# Designing a minibinder against gluconokinase

The target is bacterial gluconokinase.

Target sequence: MGPRQHHRRSQRRRLAGVESQPGVKTGRSALPSPVVVMGVSGSGKSTVGEALAQRLRVPFLDADALHPPANIAKMAAGEPLDDHDRYPWLERVGEWLAGHCGAGVVSCSALKREYRDRLRAYCPCAEFLHLNGSPELIGRRLTGRSGHFMPAELLRSQFDTLEPLGADEAGVGLDAGRDVADIVDTFLSHCATRQDR

Starting binder sequence: GVSPEEREWLRRIVWKYRRGYAPLLDYAAELAGLDPSKLSDAEKIEIAIDNPDIRRQLRDSVIEMRINTPDAEKYAN

Folding the sequences together gives this model.
Amino acid sequence: MGPRQHHRRSQRRRLAGVESQPGVKTGRSALPSPVVVMGVSGSGKSTVGEALAQRLRVPFLDADALHPPANIAKMAAGEPLDDHDRYPWLERVGEWLAGHCGAGVVSCSALKREYRDRLRAYCPCAEFLHLNGSPELIGRRLTGRSGHFMPAELLRSQFDTLEPLGADEAGVGLDAGRDVADIVDTFLSHCATRQDR
Amino acid sequence: GVSPEEREWLRRIVWKYRRGYAPLLDYAAELAGLDPSKLSDAEKIEIAIDNPDIRRQLRDSVIEMRINTPDAEKYAN
Repeated sequence: MGPRQHHRRSQRRRLAGVESQPGVKTGRSALPSPVVVMGVSGSGKSTVGEALAQRLRVPFLDADALHPPANIAKMAAGEPLDDHDRYPWLERVGEWLAGHCGAGVVSCSALKREYRDRLRAYCPCAEFLHLNGSPELIGRRLTGRSGHFMPAELLRSQFDTLEPLGADEAGVGLDAGRDVADIVDTFLSHCATRQDR
Repeated sequence: GVSPEEREWLRRIVWKYRRGYAPLLDYAAELAGLDPSKLSDAEKIEIAIDNPDIRRQLRDSVIEMRINTPDAEKYAN
């Protein structure tokens, strides 16, 4: 059994008073919708997602923790997941988002528009943050010499699979090469501007 | 230590994708003070699994591939 087959993250309780304070307009304390941090392997989804959730004092979920037992067994057997495996998992992620409206952040690769559409079926207000990096930038993070590795052709397959956010999708793409704090600040500014429209 | 079950799991999957894992396997051999060009792929895999940091990287990479690379089978050896 691999030590990271399933992220088991306890959700932290949030102070109830933060959620019930009307009149707060800045993006630093709360968002009107839950956030999905998306991107390829090595883009920084969990790092940015944890930082964003900590800034907002809301729960963070790594979506990989919600894989049903059948997917866990398939991965343990060494088989890749297909889309029929992903659909029940995406439903669980969508249900989590719906239960955390305005108060949650999830990291989920969400590479295809179809996957994002399934999440939005459960939570239409979900906001997407795409951590967008070049194959060269992301590849440099995944050589093994800095503690993380992904075969180059498998990373390329993820880039080939990636469908960037459409203009009609709620969210923004930000440069994965920027500092985490800068990414979080920029995303919160984006959300505050959208809210004022 | 690595359990026999975890070693067998990593061995099977890393062998299947050994061409793509070759840079990390070569690096593991170098960290062990060995010349990768004088080792078989099977030997390099065992050396890599024996190194706790490289084993963690292999484990994390294999899990990530299974989740996020739908067409991974086309890169199997």

Every structure and effect described here comes from computational prediction, not from measurement.

## 1. Gln57 to Tyr

Does changing the binder's Gln57 to Tyr make it stick better to the target?

Prediction: No, it makes binding far worse. From helix 3, Gln57 hydrogen bonds to the backbone of target Gly144 and His148 and rests against both, along with Gly147. With Tyr, no reliable bound arrangement emerges. A rigid ring probably cannot fit this loop as the slim amide does.

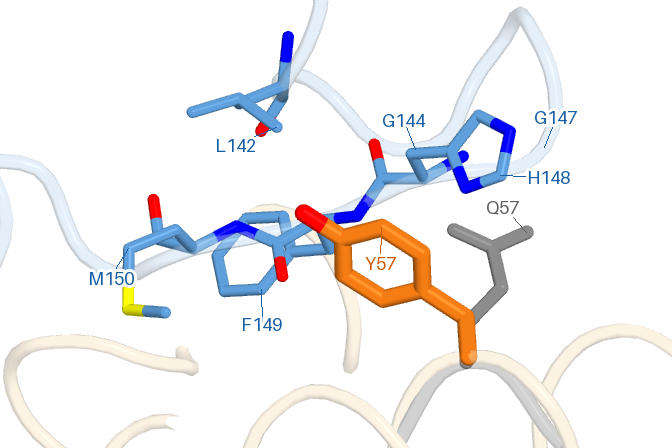
Gln57 to Tyr, overlaid on the earlier pose near target Gly144, Gly147 and His148, with the old side chain gray, the new one orange and target residues blue. These views use one predicted model apiece and draw its polar contacts as dashes; the description keeps to bonds found in a majority of the models.

## 2. Arg59 to Met

Is the binder's Arg59 to Met substitution enhancing, neutral or detrimental for affinity?

Prediction: Neutral. Neither residue makes a lasting target contact from this spot in helix 3, which may be why removing the charge matters little. The baseline keeps Arg59.

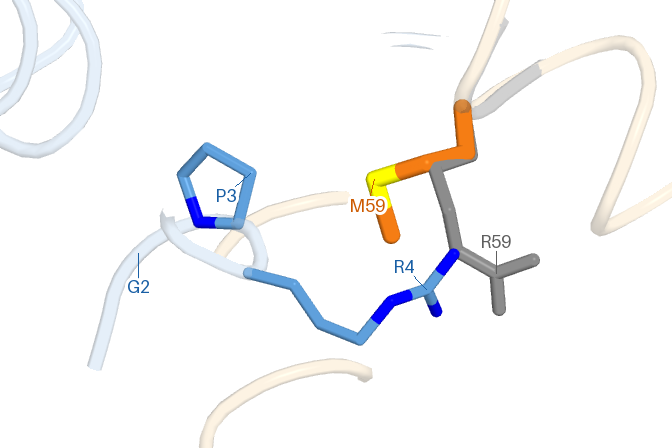
Arg59 to Met, with target Gly2, Pro3 and Arg4.

## 3. Gln57 to Arg

Should Gln57 to Arg be avoided in the binder?

Prediction: Yes, binding drops. Arg hydrogen bonds to the backbone of target Gly144 and Gly147, but gives up the His148 contacts, and binder Arg56 loses its own bond to Gly147. New packing appears elsewhere without making up the difference. Gln can both donate and accept hydrogen bonds, which may suit this backbone better than the longer, donor-only Arg side chain.

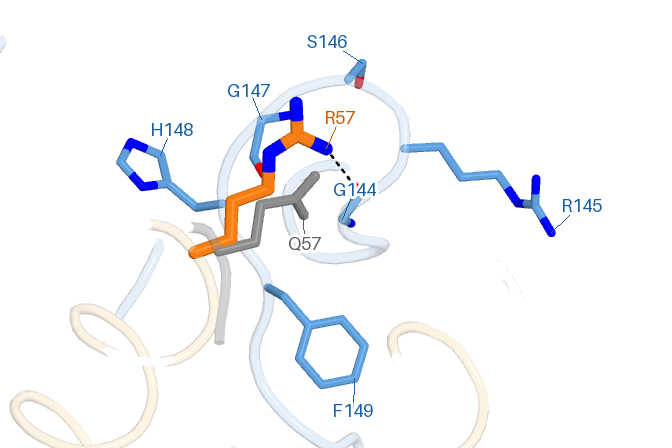
Arg in place of Gln57, beside the target stretch from Gly144 to Phe149.

## 4. Glu73 to Met

True or false: with Glu73 to Met, the binder no longer binds as well as the baseline.

Prediction: False; it binds about as well. Both side chains lie against target Pro80 from the binder's tail, the loop after helix 3, so that contact seems not to need a charge. Binder Thr69 and Pro70 add packing on target Gln158 and Thr161, respectively, to little effect. Glu73 stays.

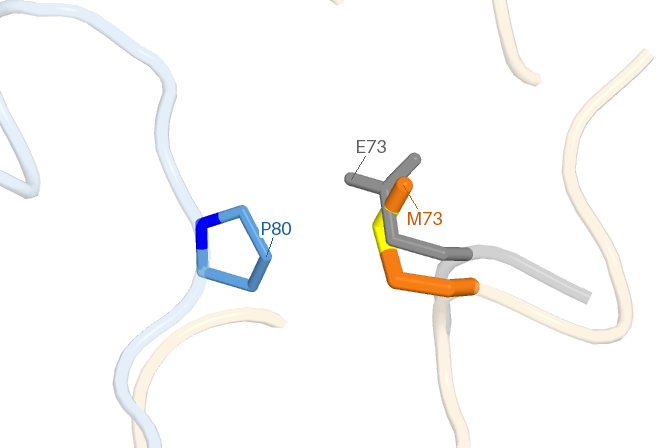
Glu73 to Met, next to target Pro80.

## 5. Arg56 to Phe

Changing the binder's Arg56 to Phe would impair recognition of the target. True?

Prediction: True, recognition would be badly impaired. Arg56, in helix 3, hydrogen bonds to the backbone of target Gly147. Phe has no side-chain donor and finds no stable contact, and the binder settles into a different pose. The lost bond may help to position it.

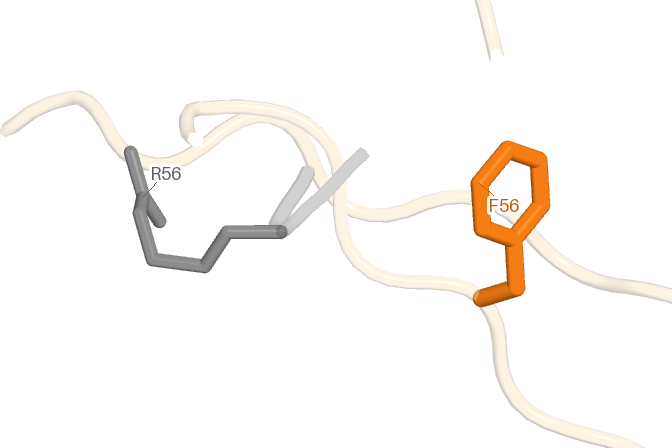
Arg56 to Phe, with the old binder superimposed on the new pose and no target residue near enough to draw.

## 6. Tyr21 to Trp

Would the binder hold the target more tightly with Tyr21 changed to Trp?

Prediction: No, binding becomes much weaker. Tyr21, in helix 1, sits against target Phe149 and Pro151, nonpolar partners well suited to an aromatic ring. Trp touches the same pair, so the contacts do not explain the drop.

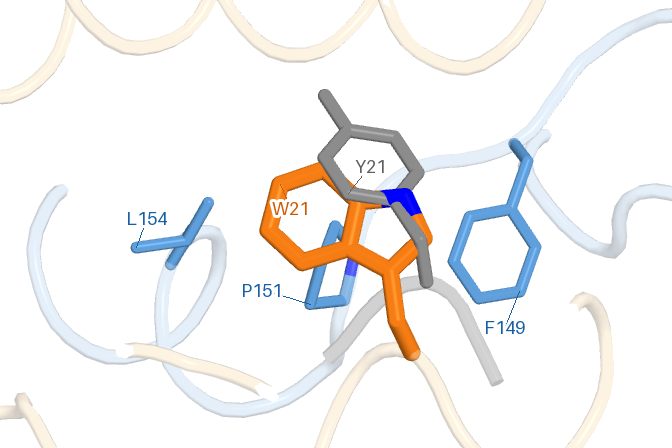
Tyr21 to Trp, alongside target Phe149, Pro151 and Leu154.

## 7. Glu64 to Asp

How would you classify the binder's Glu64 to Asp for affinity: enhancing, neutral or detrimental?

Prediction: Enhancing. Glu64, in helix 3, hydrogen bonds to target Ser41 and packs against Ser41 and Met150, but its negative charge lies close to the target's own Asp64. Asp, one carbon shorter, keeps the Ser41 bond and Met150 packing, adds a bond to target Gln158 and avoids the close pairing of like charges. Less repulsion plausibly contributes to the gain. This design becomes the baseline.

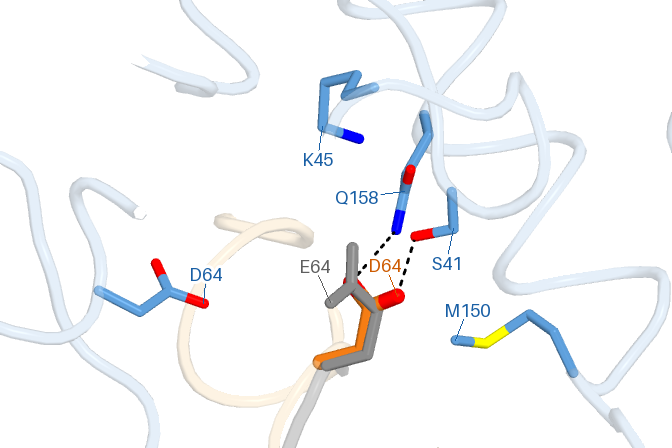
Glu64 to Asp, among target Ser41, Asp64, Met150 and Gln158.

## 8. Tyr75 to Arg

Is the binder's Tyr75 to Arg a substitution to avoid?

Prediction: Yes, binding falls sharply. In the baseline, this tail residue lies across Glu153, Leu154 and Ser157 on a target helix. Arg might seem a good partner for Glu153, yet it holds no consistent contact, and binder Asp64 loses its bond to target Gln158. The ring's broad face probably suits this patch better than a flexible, charged chain.

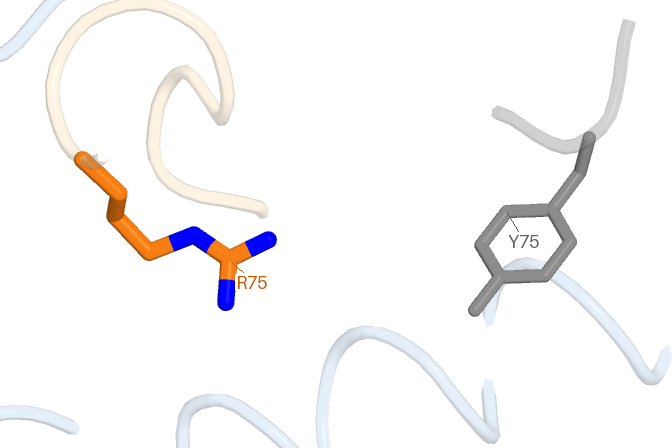
Tyr75 to Arg, with the old binder aligned to the new pose and no target residue within drawing range.

## 9. Pro23 to Arg

True or false: Pro23 to Arg leaves the binder with a weaker hold than the baseline.

Prediction: True, it binds less well. Pro23, in helix 1, presses its compact, nonpolar ring against target Phe149. Arg does not maintain any target contact. The cost may come from that lost packing, or from losing proline's constraint on the backbone.

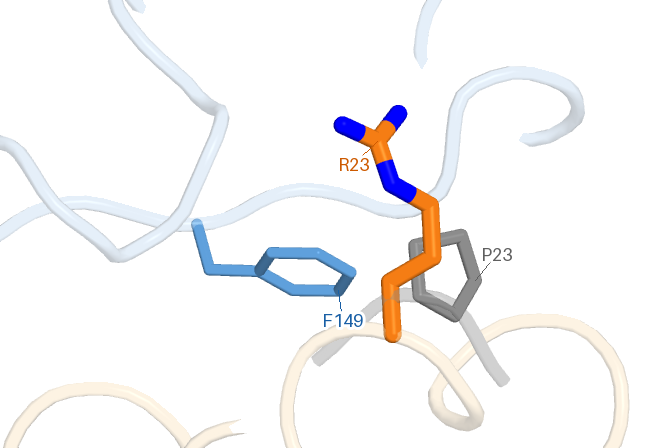
Pro23 to Arg, beside target Phe149.

## 10. Ile67 to Leu

Ile67 to Leu in the binder would impair target recognition. Is that true?

Prediction: Not true; recognition stays steady. Ile67, in helix 3, packs against target Asp64 and Met75, while its backbone hydrogen bonds to target Arg86. Leu keeps all this and also reaches target His67 and Leu81, though binder Asp64 loses its bond to target Gln158. Either aliphatic shape seems acceptable, and the baseline retains Ile.

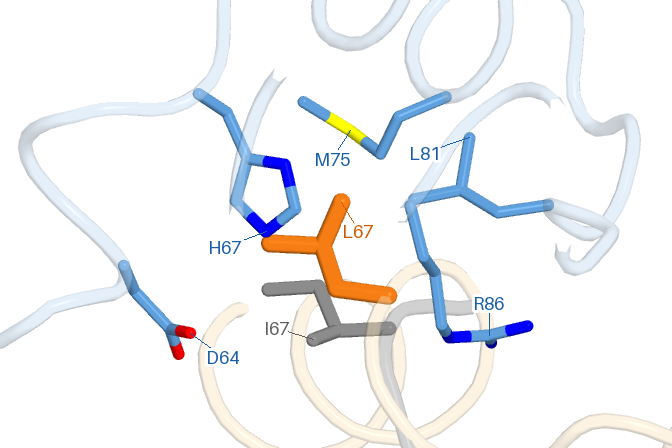
Ile67 to Leu, surrounded by target Asp64, His67, Met75, Leu81 and Arg86.

## 11. Asp64 to Arg

Does swapping the binder's Asp64 for Arg improve its grip?

Prediction: No, it makes binding worse. A positive charge near target Asp64 sounds attractive, but Arg only grazes that residue, Ser41, Met150 and Gln158, and the hydrogen bonds to Ser41 and Gln158 disappear. Binder Arg12 also loses a bond to the target Ala77 backbone, and binder Arg66 its packing on target Met75. A short hydrogen-bond acceptor appears to matter more than an opposite charge.

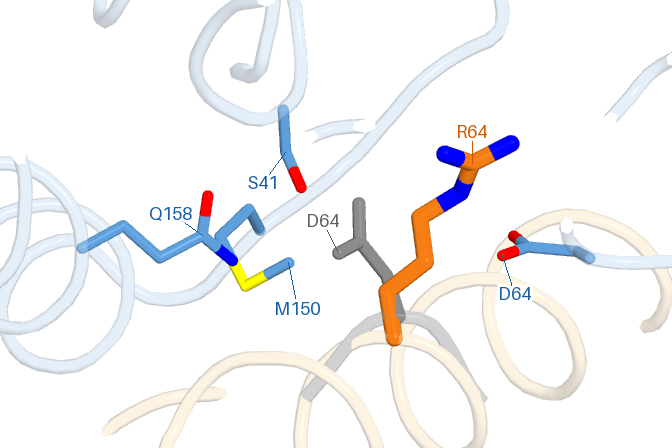
Binder Asp64 to Arg, with target Ser41, Asp64, Met150 and Gln158.

## 12. Ile67 to His

Is the effect of the binder's Ile67 to His on affinity enhancing, neutral or detrimental?

Prediction: Detrimental. His preserves Ile's contacts and adds hydrogen bonds to target Asp64 and His67. Since Leu is tolerated here, a likely reading is that the site prefers a nonpolar side chain, and that the new bonds do not repay the cost of pulling a polar ring out of water.

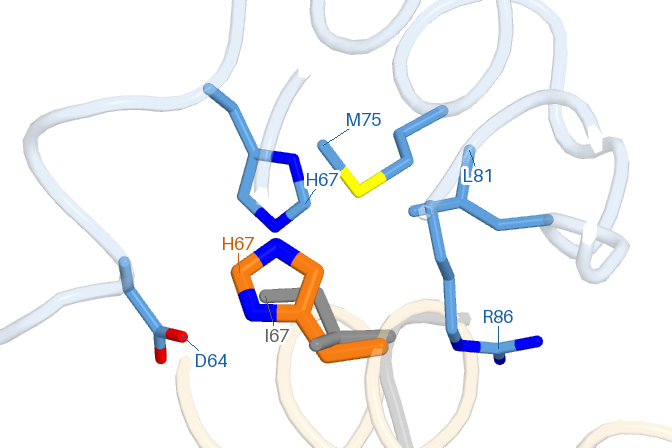
Binder Ile67 to His, amid target Asp64, His67, Met75, Leu81 and Arg86.

## 13. Gln57 to Phe

Should a designer steer clear of Gln57 to Phe in this binder?

Prediction: Yes, binding drops steeply. The Phe side chain cannot reproduce Gln's hydrogen bonds to the backbone of target Gly144 and His148 and, as with Tyr, the binder gets no dependable placement. All three replacements are larger than Gln, so both size and bonding geometry may count.

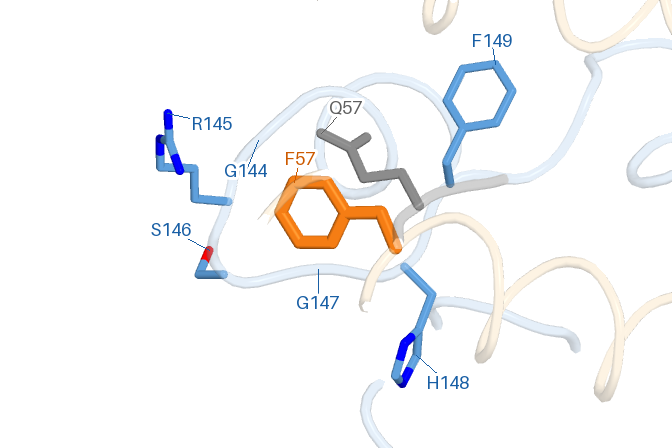
Phe in place of Gln57, by the target loop spanning Gly144 to Phe149.

## 14. Leu24 to Tyr

True or false: after Leu24 to Tyr, the binder falls short of the baseline's affinity.

Prediction: True, it binds far less well. Leu24 joins Tyr21 and Pro23 of helix 1 in packing around target Phe149. With Tyr, the complex cannot be modelled with confidence, so there are no new contacts to interpret. A longer ring with a polar tip may crowd this nonpolar cluster.

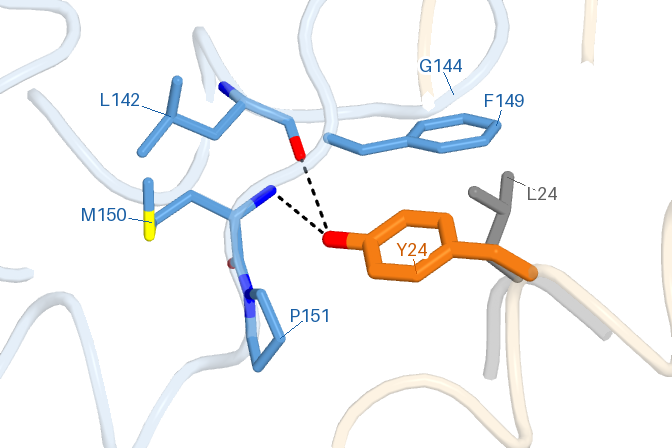
Leu24 to Tyr, near target Leu142, Gly144, Phe149, Met150 and Pro151.

## 15. Asn68 to Tyr

Replacing the binder's Asn68 with Tyr would harm recognition. True?

Prediction: True, recognition would suffer. At the end of helix 3, Asn68 hydrogen bonds to target Ser109 and leans on Gln158. Tyr touches both but bonds to target Asp64 instead. Meanwhile, binder Asp64 loses its Met150 packing and Gln158 bond, and sits close to the like-charged target Asp64. The bulky ring seems to disturb the neighboring polar network.

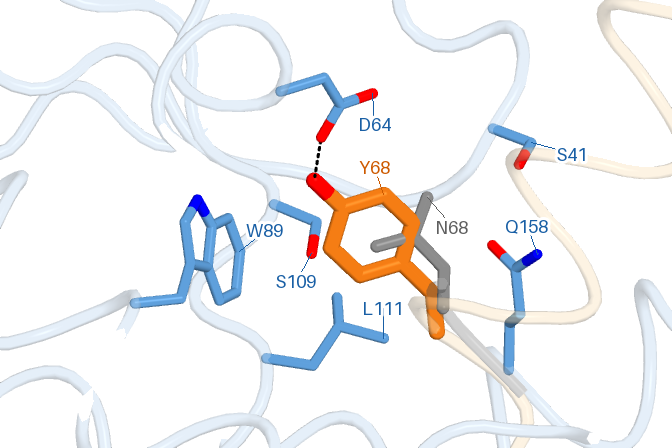
Asn68 to Tyr, with target Ser41, Asp64, Trp89, Ser109, Leu111 and Gln158.

## 16. Thr69 to Asn

Does Thr69 to Asn help the binder stick to the target?

Prediction: Yes, it improves binding. Thr69, at the start of the tail, packs against target Leu154 and hydrogen bonds to Gln158. Asn keeps both interactions and adds a bond to the Leu154 backbone. Its amide reaches farther than Thr's hydroxyl, which probably lets it engage both partners. Asn69 joins Asp64 in the baseline.

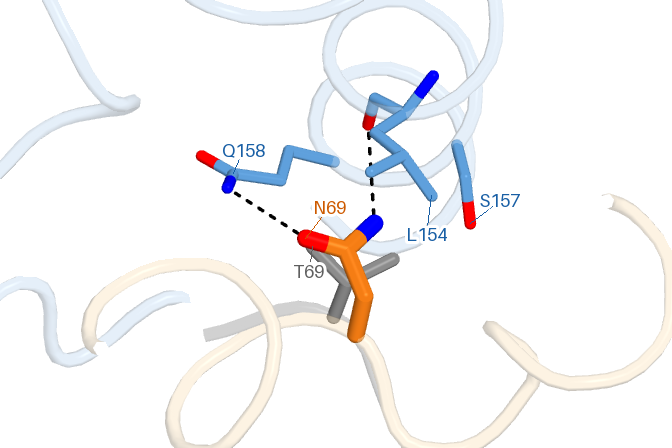
Thr69 to Asn, facing target Leu154, Ser157 and Gln158.

## 17. Arg66 to Tyr

Where does the binder's Arg66 to Tyr fall for affinity: enhancing, neutral or detrimental?

Prediction: Enhancing. From helix 3, Arg66 lies against target Met75, Gly78, Glu79 and Pro80, hydrogen bonds to the Gly78 backbone and pairs backbone to backbone with Leu81. Tyr retains every one of these contacts. Nearby, new packing forms between binder Asn69 and target Gln158, binder Pro70 and target Arg86, and binder Ala72 and target Pro80. The stiffer ring may fit this surface more snugly and help the tail settle. Tyr66 is carried into the baseline.

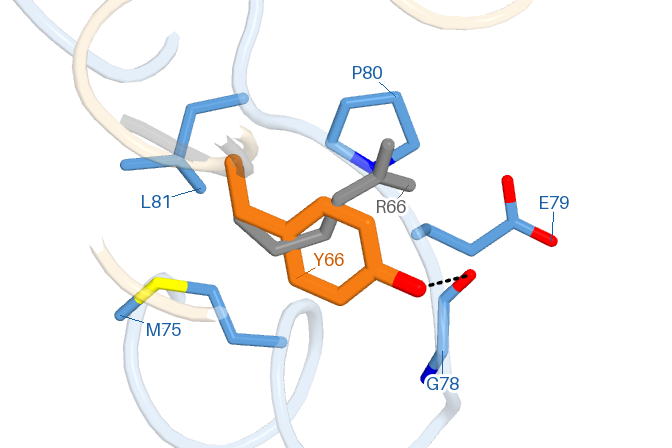
Arg66 to Tyr, against target Met75, Gly78, Glu79, Pro80 and Leu81.

## 18. Tyr75 to Lys

Is Tyr75 to Lys best left out of the binder?

Prediction: Yes, binding weakens greatly. Lys still touches target Glu153 and Ser157 but loses Leu154, and binder Ala72 comes off target Pro80. New hydrogen bonds, from binder Arg12 to the target Ala76 backbone and from binder Asn69 to target Ser157, do not compensate. Arg also loses Leu154, suggesting that covering this nonpolar residue is an important job of the ring.

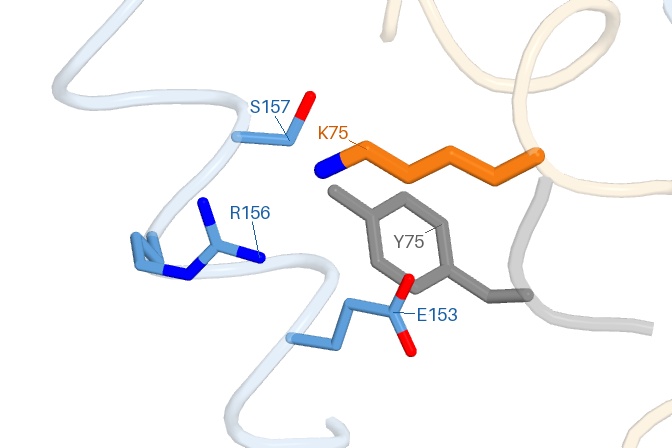
Tyr75 to Lys, with the old binder placed on the new pose, near target Glu153, Arg156 and Ser157.

## What this target wants from a binder

The best design combines Glu64 to Asp, Thr69 to Asn and Arg66 to Tyr, and is predicted to bind far better than the starting design, with a confidently modelled interface.

Final binder sequence: GVSPEEREWLRRIVWKYRRGYAPLLDYAAELAGLDPSKLSDAEKIEIAIDNPDIRRQLRDSVIDMYINNPDAEKYAN

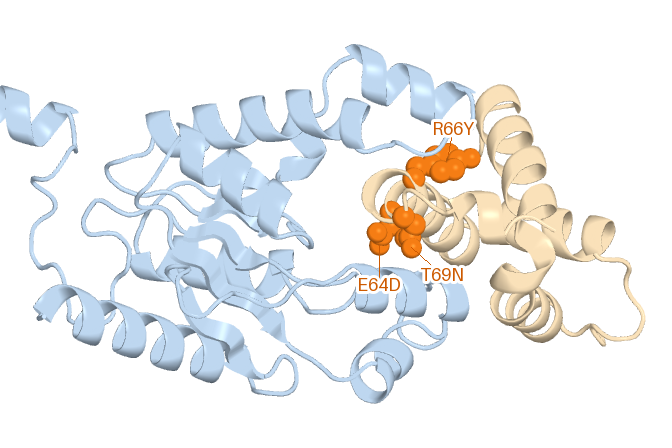
The final complex, with the target pale blue, the binder pale orange and the side chains that differ from the start as orange spheres.

Along the target's Gly144 to Pro151 loop, the predictions favor binder Arg56 and Gln57 for hydrogen bonds to the backbone, and Tyr21, Pro23 and Leu24 for packing around Phe149. Binder Trp9 and Glu30 also engage the target, at Ala76 and Arg145 respectively, but their importance is untested.

Around target Ser41, Ser109 and Gln158, the predictions favor short polar side chains on the binder: Asp64, Asn68 and Asn69. Beside target Met75, they favor Tyr at binder position 66 and Ile or Leu at 67. Binder Tyr75 is preferred for covering target Leu154, while positions 59 and 73 both tolerate Met.

The predictions argue against aromatic rings at binder positions 24, 56, 57 and 68, a larger ring at 21, His at 67, and long positive side chains at 23, 57, 64 and 75. Overall, they favor substitutions that preserve a position's key contacts and refine its fit, since an extra hydrogen bond or a nearby opposite charge does not guarantee a gain.